# Shaping a helical minibinder against a Geoglobus protein

Target, a putative regulatory, ligand-binding protein from Geoglobus: MVRFIGMEGIGTKYELETASGDKIAVIFLLNKRVQLYIQEKSCGKPCSVELTDSEAKRLATVLSGAPVEKEKESIEVDFMGIPDLTVAMHTYTVGKNLAGKTIEELAIRKRTGVNIVAVSRKGHTIISPPPHFIFEEGDMIVVIGDKDQIKKFEEEILGI

Starting design, a 63-residue minibinder: NEEEERRAETRLQILIRVLEILADQYGSPQVVSQAFEHLLPFLAPSKEEEAFEARERILRRLQ

Backbone model:
Amino acid sequence: MVRFIGMEGIGTKYELETASGDKIAVIFLLNKRVQLYIQEKSCGKPCSVELTDSEAKRLATVLSGAPVEKEKESIEVDFMGIPDLTVAMHTYTVGKNLAGKTIEELAIRKRTGVNIVAVSRKGHTIISPPPHFIFEEGDMIVVIGDKDQIKKFEEEILGI
Amino acid sequence: NEEEERRAETRLQILIRVLEILADQYGSPQVVSQAFEHLLPFLAPSKEEEAFEARERILRRLQ
Repeated sequence: MVRFIGMEGIGTKYELETASGDKIAVIFLLNKRVQLYIQEKSCGKPCSVELTDSEAKRLATVLSGAPVEKEKESIEVDFMGIPDLTVAMHTYTVGKNLAGKTIEELAIRKRTGVNIVAVSRKGHTIISPPPHFIFEEGDMIVVIGDKDQIKKFEEEILGI
Repeated sequence: NEEEERRAETRLQILIRVLEILADQYGSPQVVSQAFEHLLPFLAPSKEEEAFEARERILRRLQ
């Protein structure tokens, strides 16, 4: 059973008890942080962690049983002596939300400004994949963009 | 060996594509040159001459 508890000036607390008698609490704080408490039936003290909004969303995806894209691997190129310019090259694994869609259909360049440099599938790398390229689950994509473009790509295309 | 050479060639092609993208998007020789300096250490020594030639070709396009 899940219980909702409003805590004025602090946030909102949700509690549940598992079938085995353990307790889990989730507290949504006003500063957008999320606290997760776990108290095992046999344990005298609850354990807790604090999550960012992004971490909480990623955990929710895993708990729902949806595929979670691997944590991105990246190479960042900071252009010393050129103010306010940081360009990053990031690698992502394609999940079910992109599988079966094309680069053109997703309008990745238009929506985010991000460029896809390469796609690796089963150890084979395709440089500059064409707009009609169809993603498959498990593809590793290499993208390049500035910090704002990468953030937009992650939020709007990948949903992370 | 053949697999090692293929990997080295792939890294060279990625570097070249990155420089082309940055040249097209920013139109800046400084951006291209600094990106090249950051990426060069990831290349096999056997690919460095080709990388320098590609950089020069791309930089000439920006003049």

The site lies mostly on the target's β-strands and is largely hydrophobic. The binder's first helix covers target V87, V117, I127 and I144, with hydrogen bonds from binder R17 to target S128 and from binder Q25 to target N115. Its second helix follows target I75, V77 and F79, and binder Q34 hydrogen-bonds to the backbone of target M80. Every structure and outcome described here is computed, not measured.

Each variant substitutes binder residues in the baseline, the best design so far, and is compared with it.

## 1. V18T, I21L, L22I

The variant V18T, I21L, L22I is predicted to bind worse and is not kept. All three original side chains meet target I144, forming a hydrophobic cluster. The variant cannot be placed reliably, so the cause is an inference: threonine brings a hydroxyl into the cluster, while the other substitutions move side-chain branches that may have fitted well.

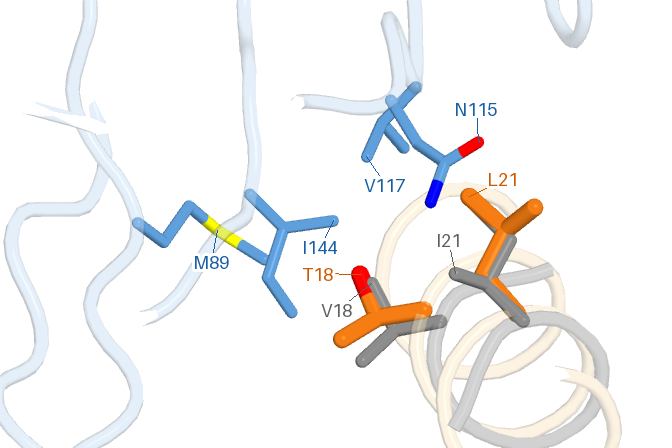
Binder V18T and I21L, with old side chains in gray, new ones in orange, and target M89, N115, V117 and I144 in blue. Throughout, dashed lines are the polar contacts of just the one model drawn; a bond that most other predictions lack is treated as absent in the text.

## 2. V18N, I21H, Q25V

Combining V18N, I21H and Q25V is predicted to be severely damaging. In the baseline, V18 rests against target V117 and I144, and I21 against target N115 and I144. No dependable complex emerges, plausibly because both positions become polar while valine cannot reproduce Q25's hydrogen bond.

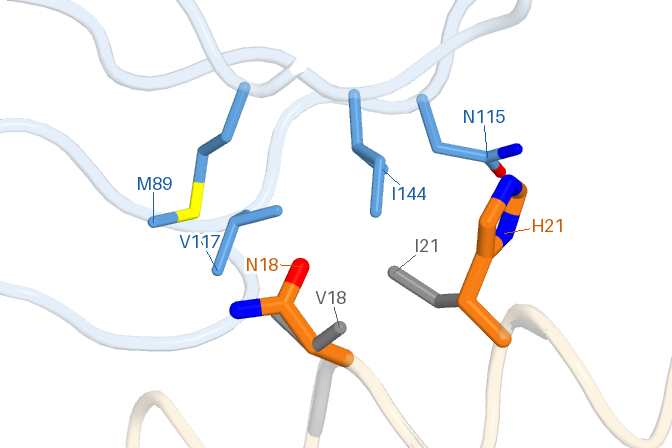
I21H and V18N, overlaid on the earlier pose, with target M89, N115, V117 and I144.

## 3. R17F, I21Q, Q25M

With R17F, I21Q and Q25M, the design underperforms in silico. Binder R17 sits near the like charge of target R109, but it also lies across target V117 and I127 and bonds to S128. Phenylalanine removes both the charge and the hydrogen-bonding group. The variant's placement is uncertain, and either accompanying substitution could also be responsible.

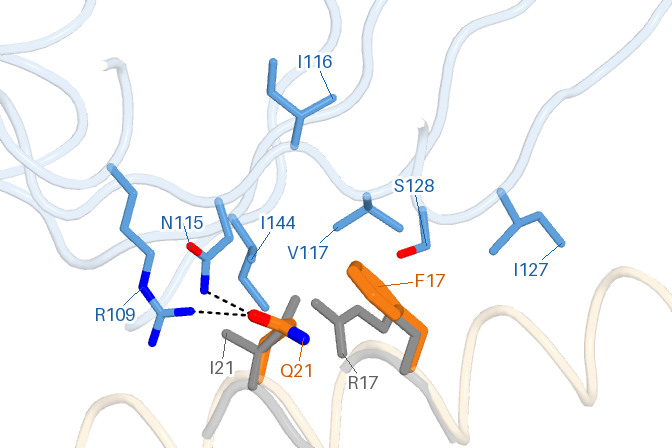
R17F and I21Q among target R109, N115, V117, I127, S128 and I144.

## 4. Q13N, V18I, V31Y

Q13N, V18I and V31Y together are predicted to be damaging. Binder Q13 originally leans on target I127, and V31 on target F79. Asparagine may be too short, and the larger residues at 18 and 31 may crowd the interface, though there is no trustworthy pose to check.

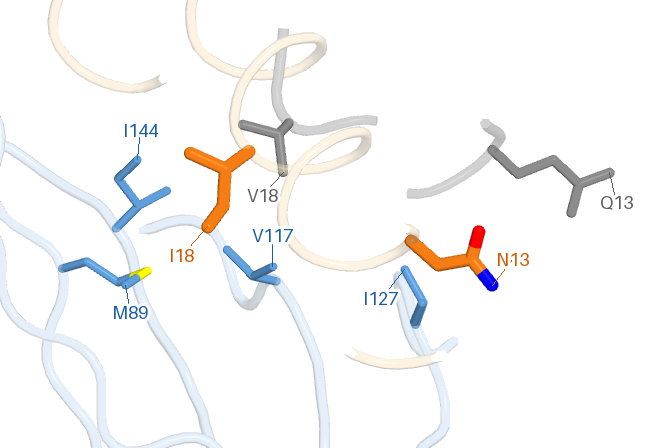
V18I and Q13N beside target M89, V117, I127 and I144.

## 5. V18I, I21G, L39D

The variant V18I, I21G, L39D is predicted to bind far worse. Glycine removes the side chain that covered target N115 and I144, and tends to destabilize helices. Aspartate puts a charge where L39 grazed target M89. Either could explain why the binder finds no convincing position.

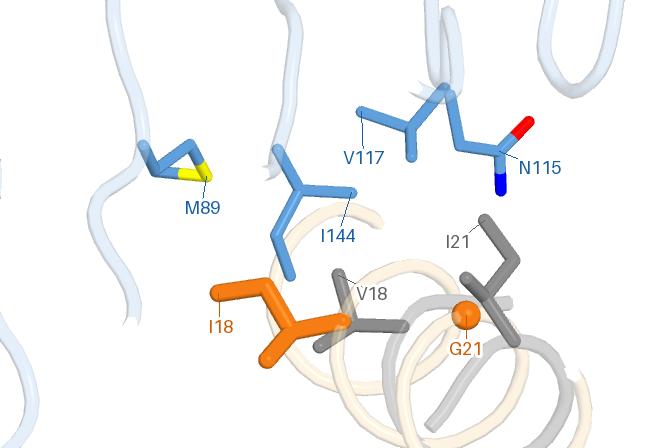
V18I and I21G facing target M89, N115, V117 and I144.

## 6. R17Y, Q25E, Y26W

The combination of R17Y, Q25E and Y26W underperforms in silico. It alters both first-helix residues that hydrogen-bond to the target and enlarges the ring resting on target L85. The new contacts are unresolved, but tyrosine may be a poor substitute for arginine's flexible reach to target S128.

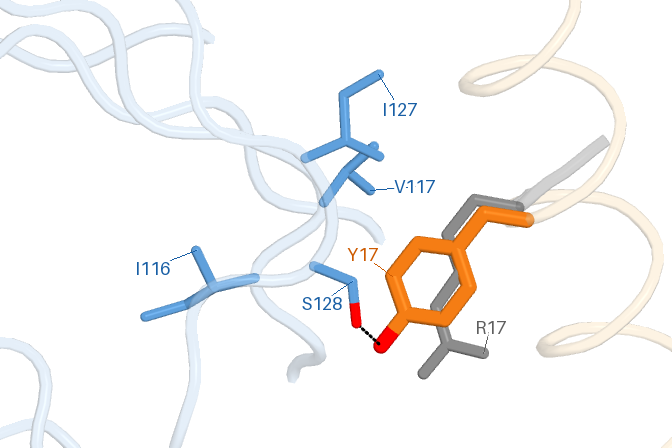
R17Y with target I116, V117, I127 and S128.

## 7. R17M, Q34F, A35L

Introducing R17M, Q34F and A35L is predicted to weaken binding. Methionine and phenylalanine cannot replace the hydrogen bonds to target S128 and M80, and leucine adds bulk where A35 already meets target F79. With no reliable complex, these remain candidate explanations.

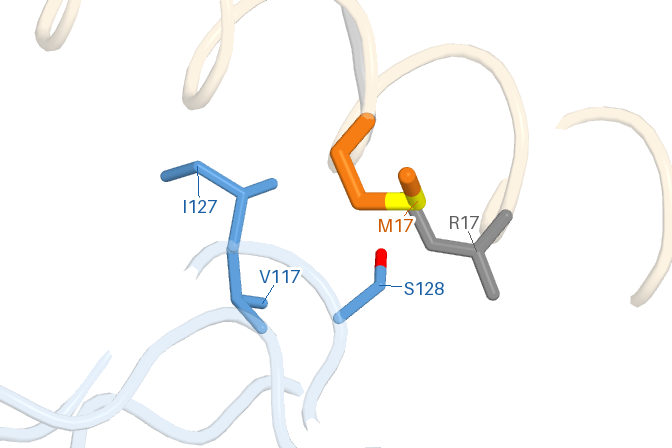
R17M, superposed on the earlier pose, with target V117, I127 and S128.

## 8. Q25T, Q34E, P45R

Q25T, Q34E and P45R are predicted to be tolerated, with no clear gain, so the starting design remains the baseline. Binder T25 only brushes target N115, losing the hydrogen bond, which suggests that bond is dispensable. E34 keeps both the contact with target F79 and the bond to the M80 backbone. Position 45, in the third helix, makes no lasting target contact before or after.

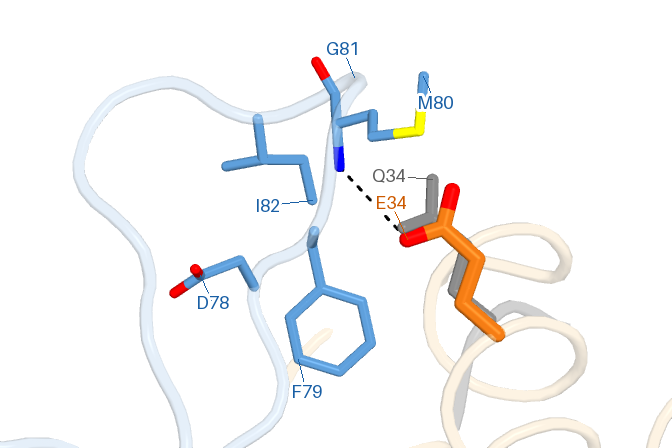
Q34E alongside target D78, F79, M80, G81 and I82.

## 9. R17Y, Y26R, L39V

With R17Y, Y26R and L39V, the design is predicted to bind worse. Arginine is lost from 17, a charged chain replaces the ring on target L85, and residue 39 shortens. As with each earlier replacement of R17, the pose becomes uncertain, which implicates that arginine without isolating it.

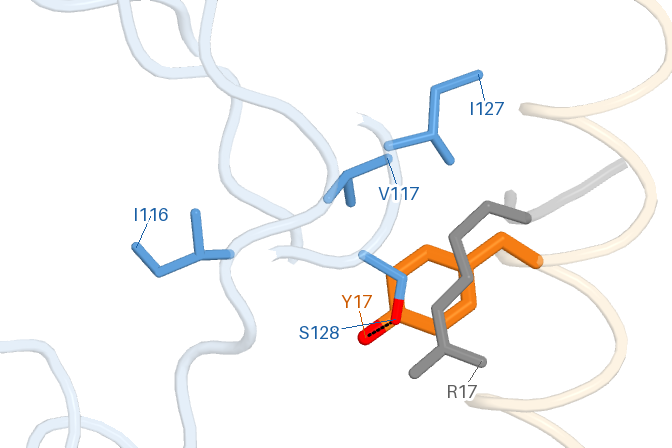
R17Y near target I116, V117, I127 and S128.

## 10. V18A, S33N, F42H

The variant V18A, S33N, F42H outperforms the baseline in silico and replaces it. Binder A18 only skims target M89, V117 and I144, while I14 gains contact with target V142 and Q25 loses its hydrogen bond. H42 lies against target I75 as phenylalanine did, and position 33 stays out of steady contact.

A small, helix-favoring alanine may let the first helix settle more comfortably on the strands, although the three substitutions share the credit.

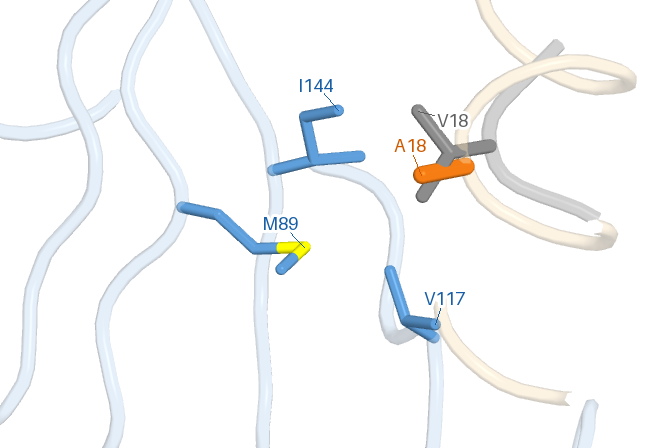
V18A opposite target M89, V117 and I144.

## 11. I14L, A18K, Q25T

I14L, A18K and Q25T are predicted to be damaging. Binder I14 nestles among target M89, V117, A118 and V142, whereas leucine trades these for I127. K18 reaches target M89 and V117, and I21 gains V117, but H42 loses target I75. Position 25 remains marginal. The new contacts apparently do not make up for those surrendered.

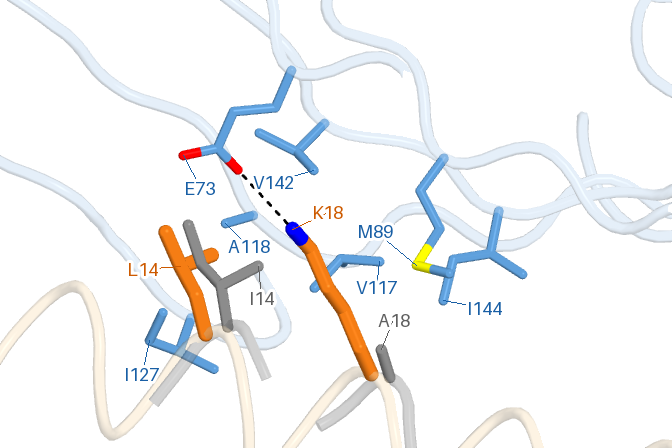
I14L and A18K with target M89, V117, A118, I127 and V142.

## 12. T10A, L15A, L39F

Together, T10A, L15A and L39F are predicted to be advantageous, and all are carried forward. A10 keeps threonine's contact with target T125, position 15 has no stable target partner, and F39 lightly touches target M89 where L39 had rested on I75. These contacts do not explain the gain; alanine's preference for helices might contribute at position 10.

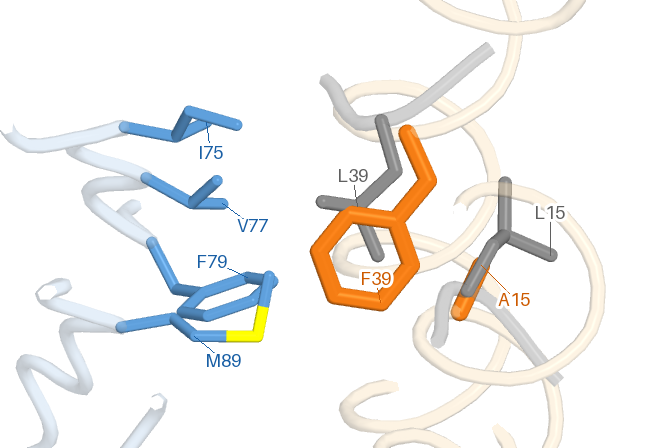
L39F and L15A with target I75, V77, F79 and M89.

## 13. A10L, S28F, Q34E

The variant A10L, S28F, Q34E is predicted to bind much worse. It has no well-defined pose. Because glutamate preserved the bond to target M80 in variant 8, suspicion falls more on the others: leucine may be too large against target T125, or phenylalanine may disturb the binder loop, where S28 had no regular target contact.

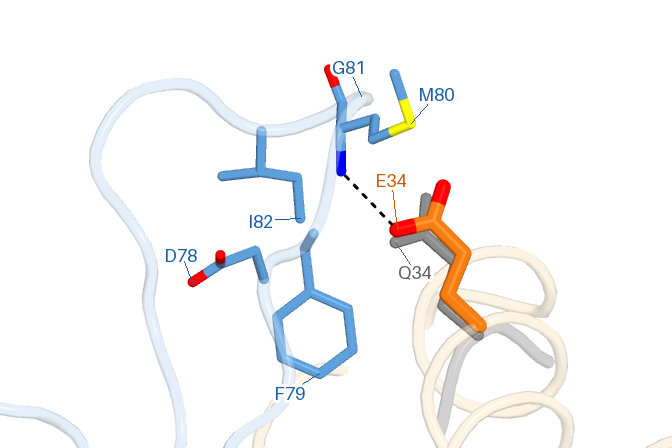
Q34E next to target D78, F79, M80, G81 and I82.

## 14. R6S, Y26K, A35S

With R6S, Y26K and A35S, the design underperforms in silico. K26 gives up tyrosine's contact with target L85, and S35 gives up alanine's with target F79. The binder shifts, and residue 6 now grazes target I75 instead of G123 and H124. Nonpolar surface at 26 and 35 probably helps hold the helices in register.

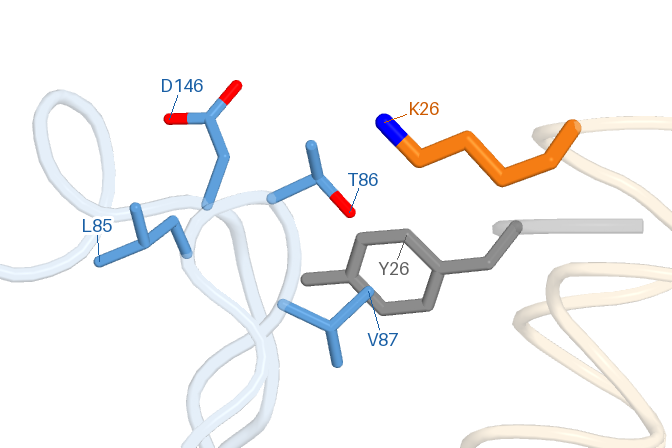
Y26K beside target L85, T86, V87 and D146.

## 15. N1S, P45R, E50R

N1S, P45R and E50R are predicted to be strongly advantageous, giving a new baseline. None of these positions, at the N-terminus and in the third helix, holds a target contact before or after, so their contacts offer no explanation.

Replacing proline may regularize the helix, and the more positive net charge may suit acidic residues around the site. P45R brought no evident gain within variant 8, however, so it cannot simply be given the credit.

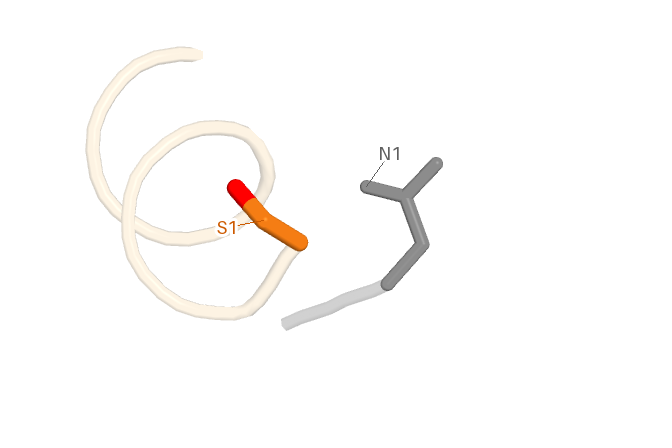
Binder N1S, with no target residue near enough to be drawn.

## 16. I14A, A18S, L22Y

The combination I14A, A18S, L22Y is predicted to bind far worse. Alanine removes most of the side chain lodged among target M89, V117, A118 and V142. Serine adds polarity nearby, and tyrosine may overfill L22's place on target V87 and I144. The binder can no longer be positioned with confidence, consistent with a disrupted hydrophobic center.

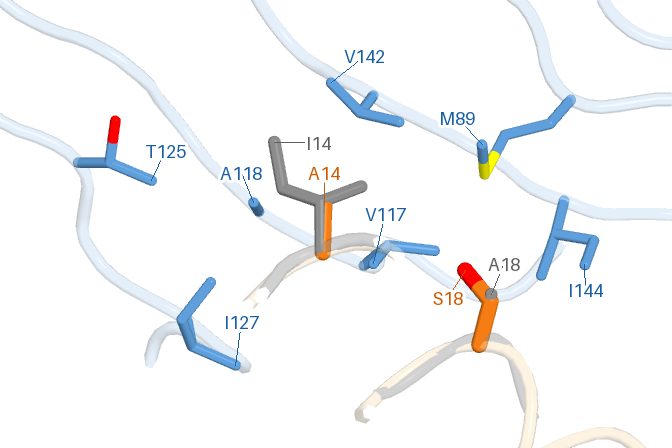
I14A and A18S, laid over the earlier pose, with target M89, V117, A118, V142 and I144.

## 17. I14V, I21Q, Q34G

I14V, I21Q and Q34G are predicted to be highly damaging. Valine trims the well-surrounded I14, glutamine brings an amide to target I144, and glycine deletes the side chain that engaged target F79 and M80. No reliable pose remains, perhaps because both helices lose support at once.

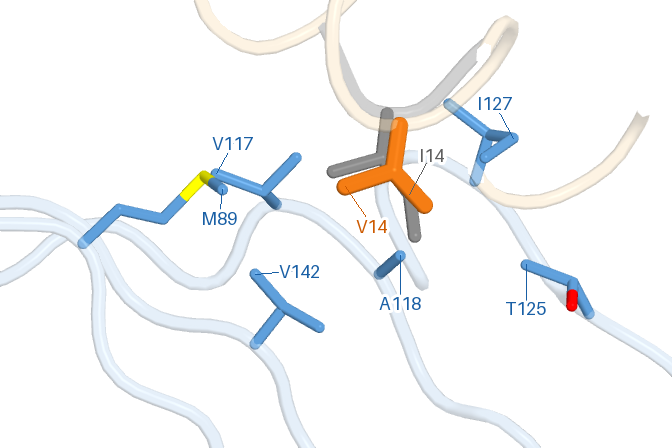
I14V among target M89, V117, A118 and V142.

## 18. V31Y, Q34I, H38M

The variant V31Y, Q34I, H38M greatly underperforms in silico. Yet Y31 keeps target F79 and adds I82 and L85, while M38 meets target V77 as histidine did. The visible loss is at 34, where isoleucine retains target F79 but neither touches M80 nor bonds to its backbone. Extra hydrophobic contact seems unable to replace that bond, though tyrosine at 31, also present in variant 4, may carry its own cost.

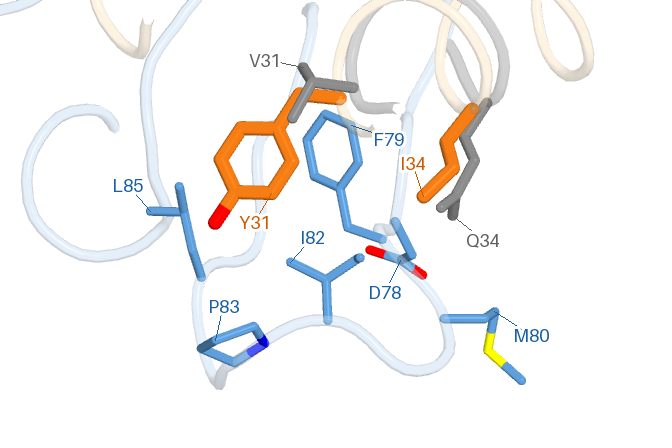
Q34I and V31Y with target F79, M80, I82 and L85.

## 19. L22A, Q25F, F39L

With L22A, Q25F and F39L, the design is predicted to bind much worse. In the baseline, L22 covers target V87 and I144, and F39 now rests on target I75. Shrinking both probably leaves gaps, while phenylalanine at 25 brings a large ring toward the polar target residues N115 and Q149. The variant's own contacts cannot be assigned reliably.

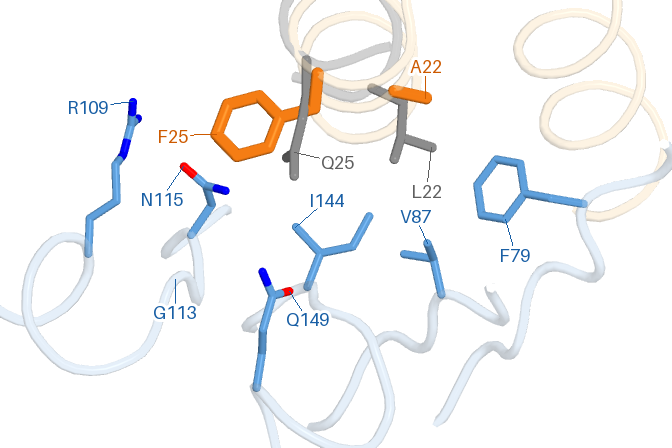
L22A and Q25F with target V87, N115, I144 and Q149.

## The final design

The best design overall is variant 15: SEEEERRAEARLQIAIRALEILADQYGSPQVVNQAFEHFLPHLARSKEERAFEARERILRRLQ

It carries N1S, T10A, L15A, V18A, S33N, L39F, F42H, P45R and E50R, and is predicted to bind far better than the start. Its confidently modelled interface also includes a salt bridge from binder R11 to target E73 and a hydrogen bond from binder R6 to the backbone of target G123.

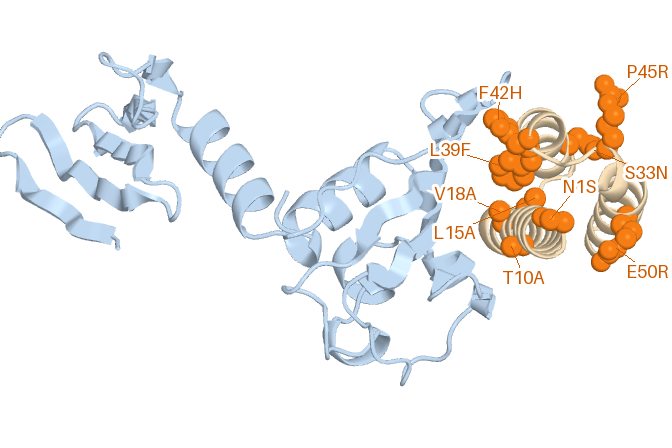
The final complex, with the target in pale blue, the binder in pale orange and side chains that differ from the start as orange spheres.

## What this target wants from a binder

The predictions favor a closely fitted aliphatic center on the first helix: I14 against target M89, V117, A118 and V142, with I21 and L22 around target I144. Small alanines suit positions 10 and 18. Beyond this center, they favor an aromatic Y26 on target L85, compact V31 and A35 on target F79, and the rings of H38, F39 and H42 along target V77 and I75.

The favored polar anchors are R17, reaching target S128, and a residue at 34 that can hydrogen-bond to the target M80 backbone. The bond from Q25 appears optional. Positions outside the interface also deserve attention, since the large predicted gain comes with serine at 1 and arginines at 45 and 50.

The predictions disfavor shrinking or adding polarity to the central hydrophobic residues, replacing the polar anchors with hydrophobic ones, and putting bulk where small residues already fit. Because substitutions always come in groups, each single-position preference remains an inference.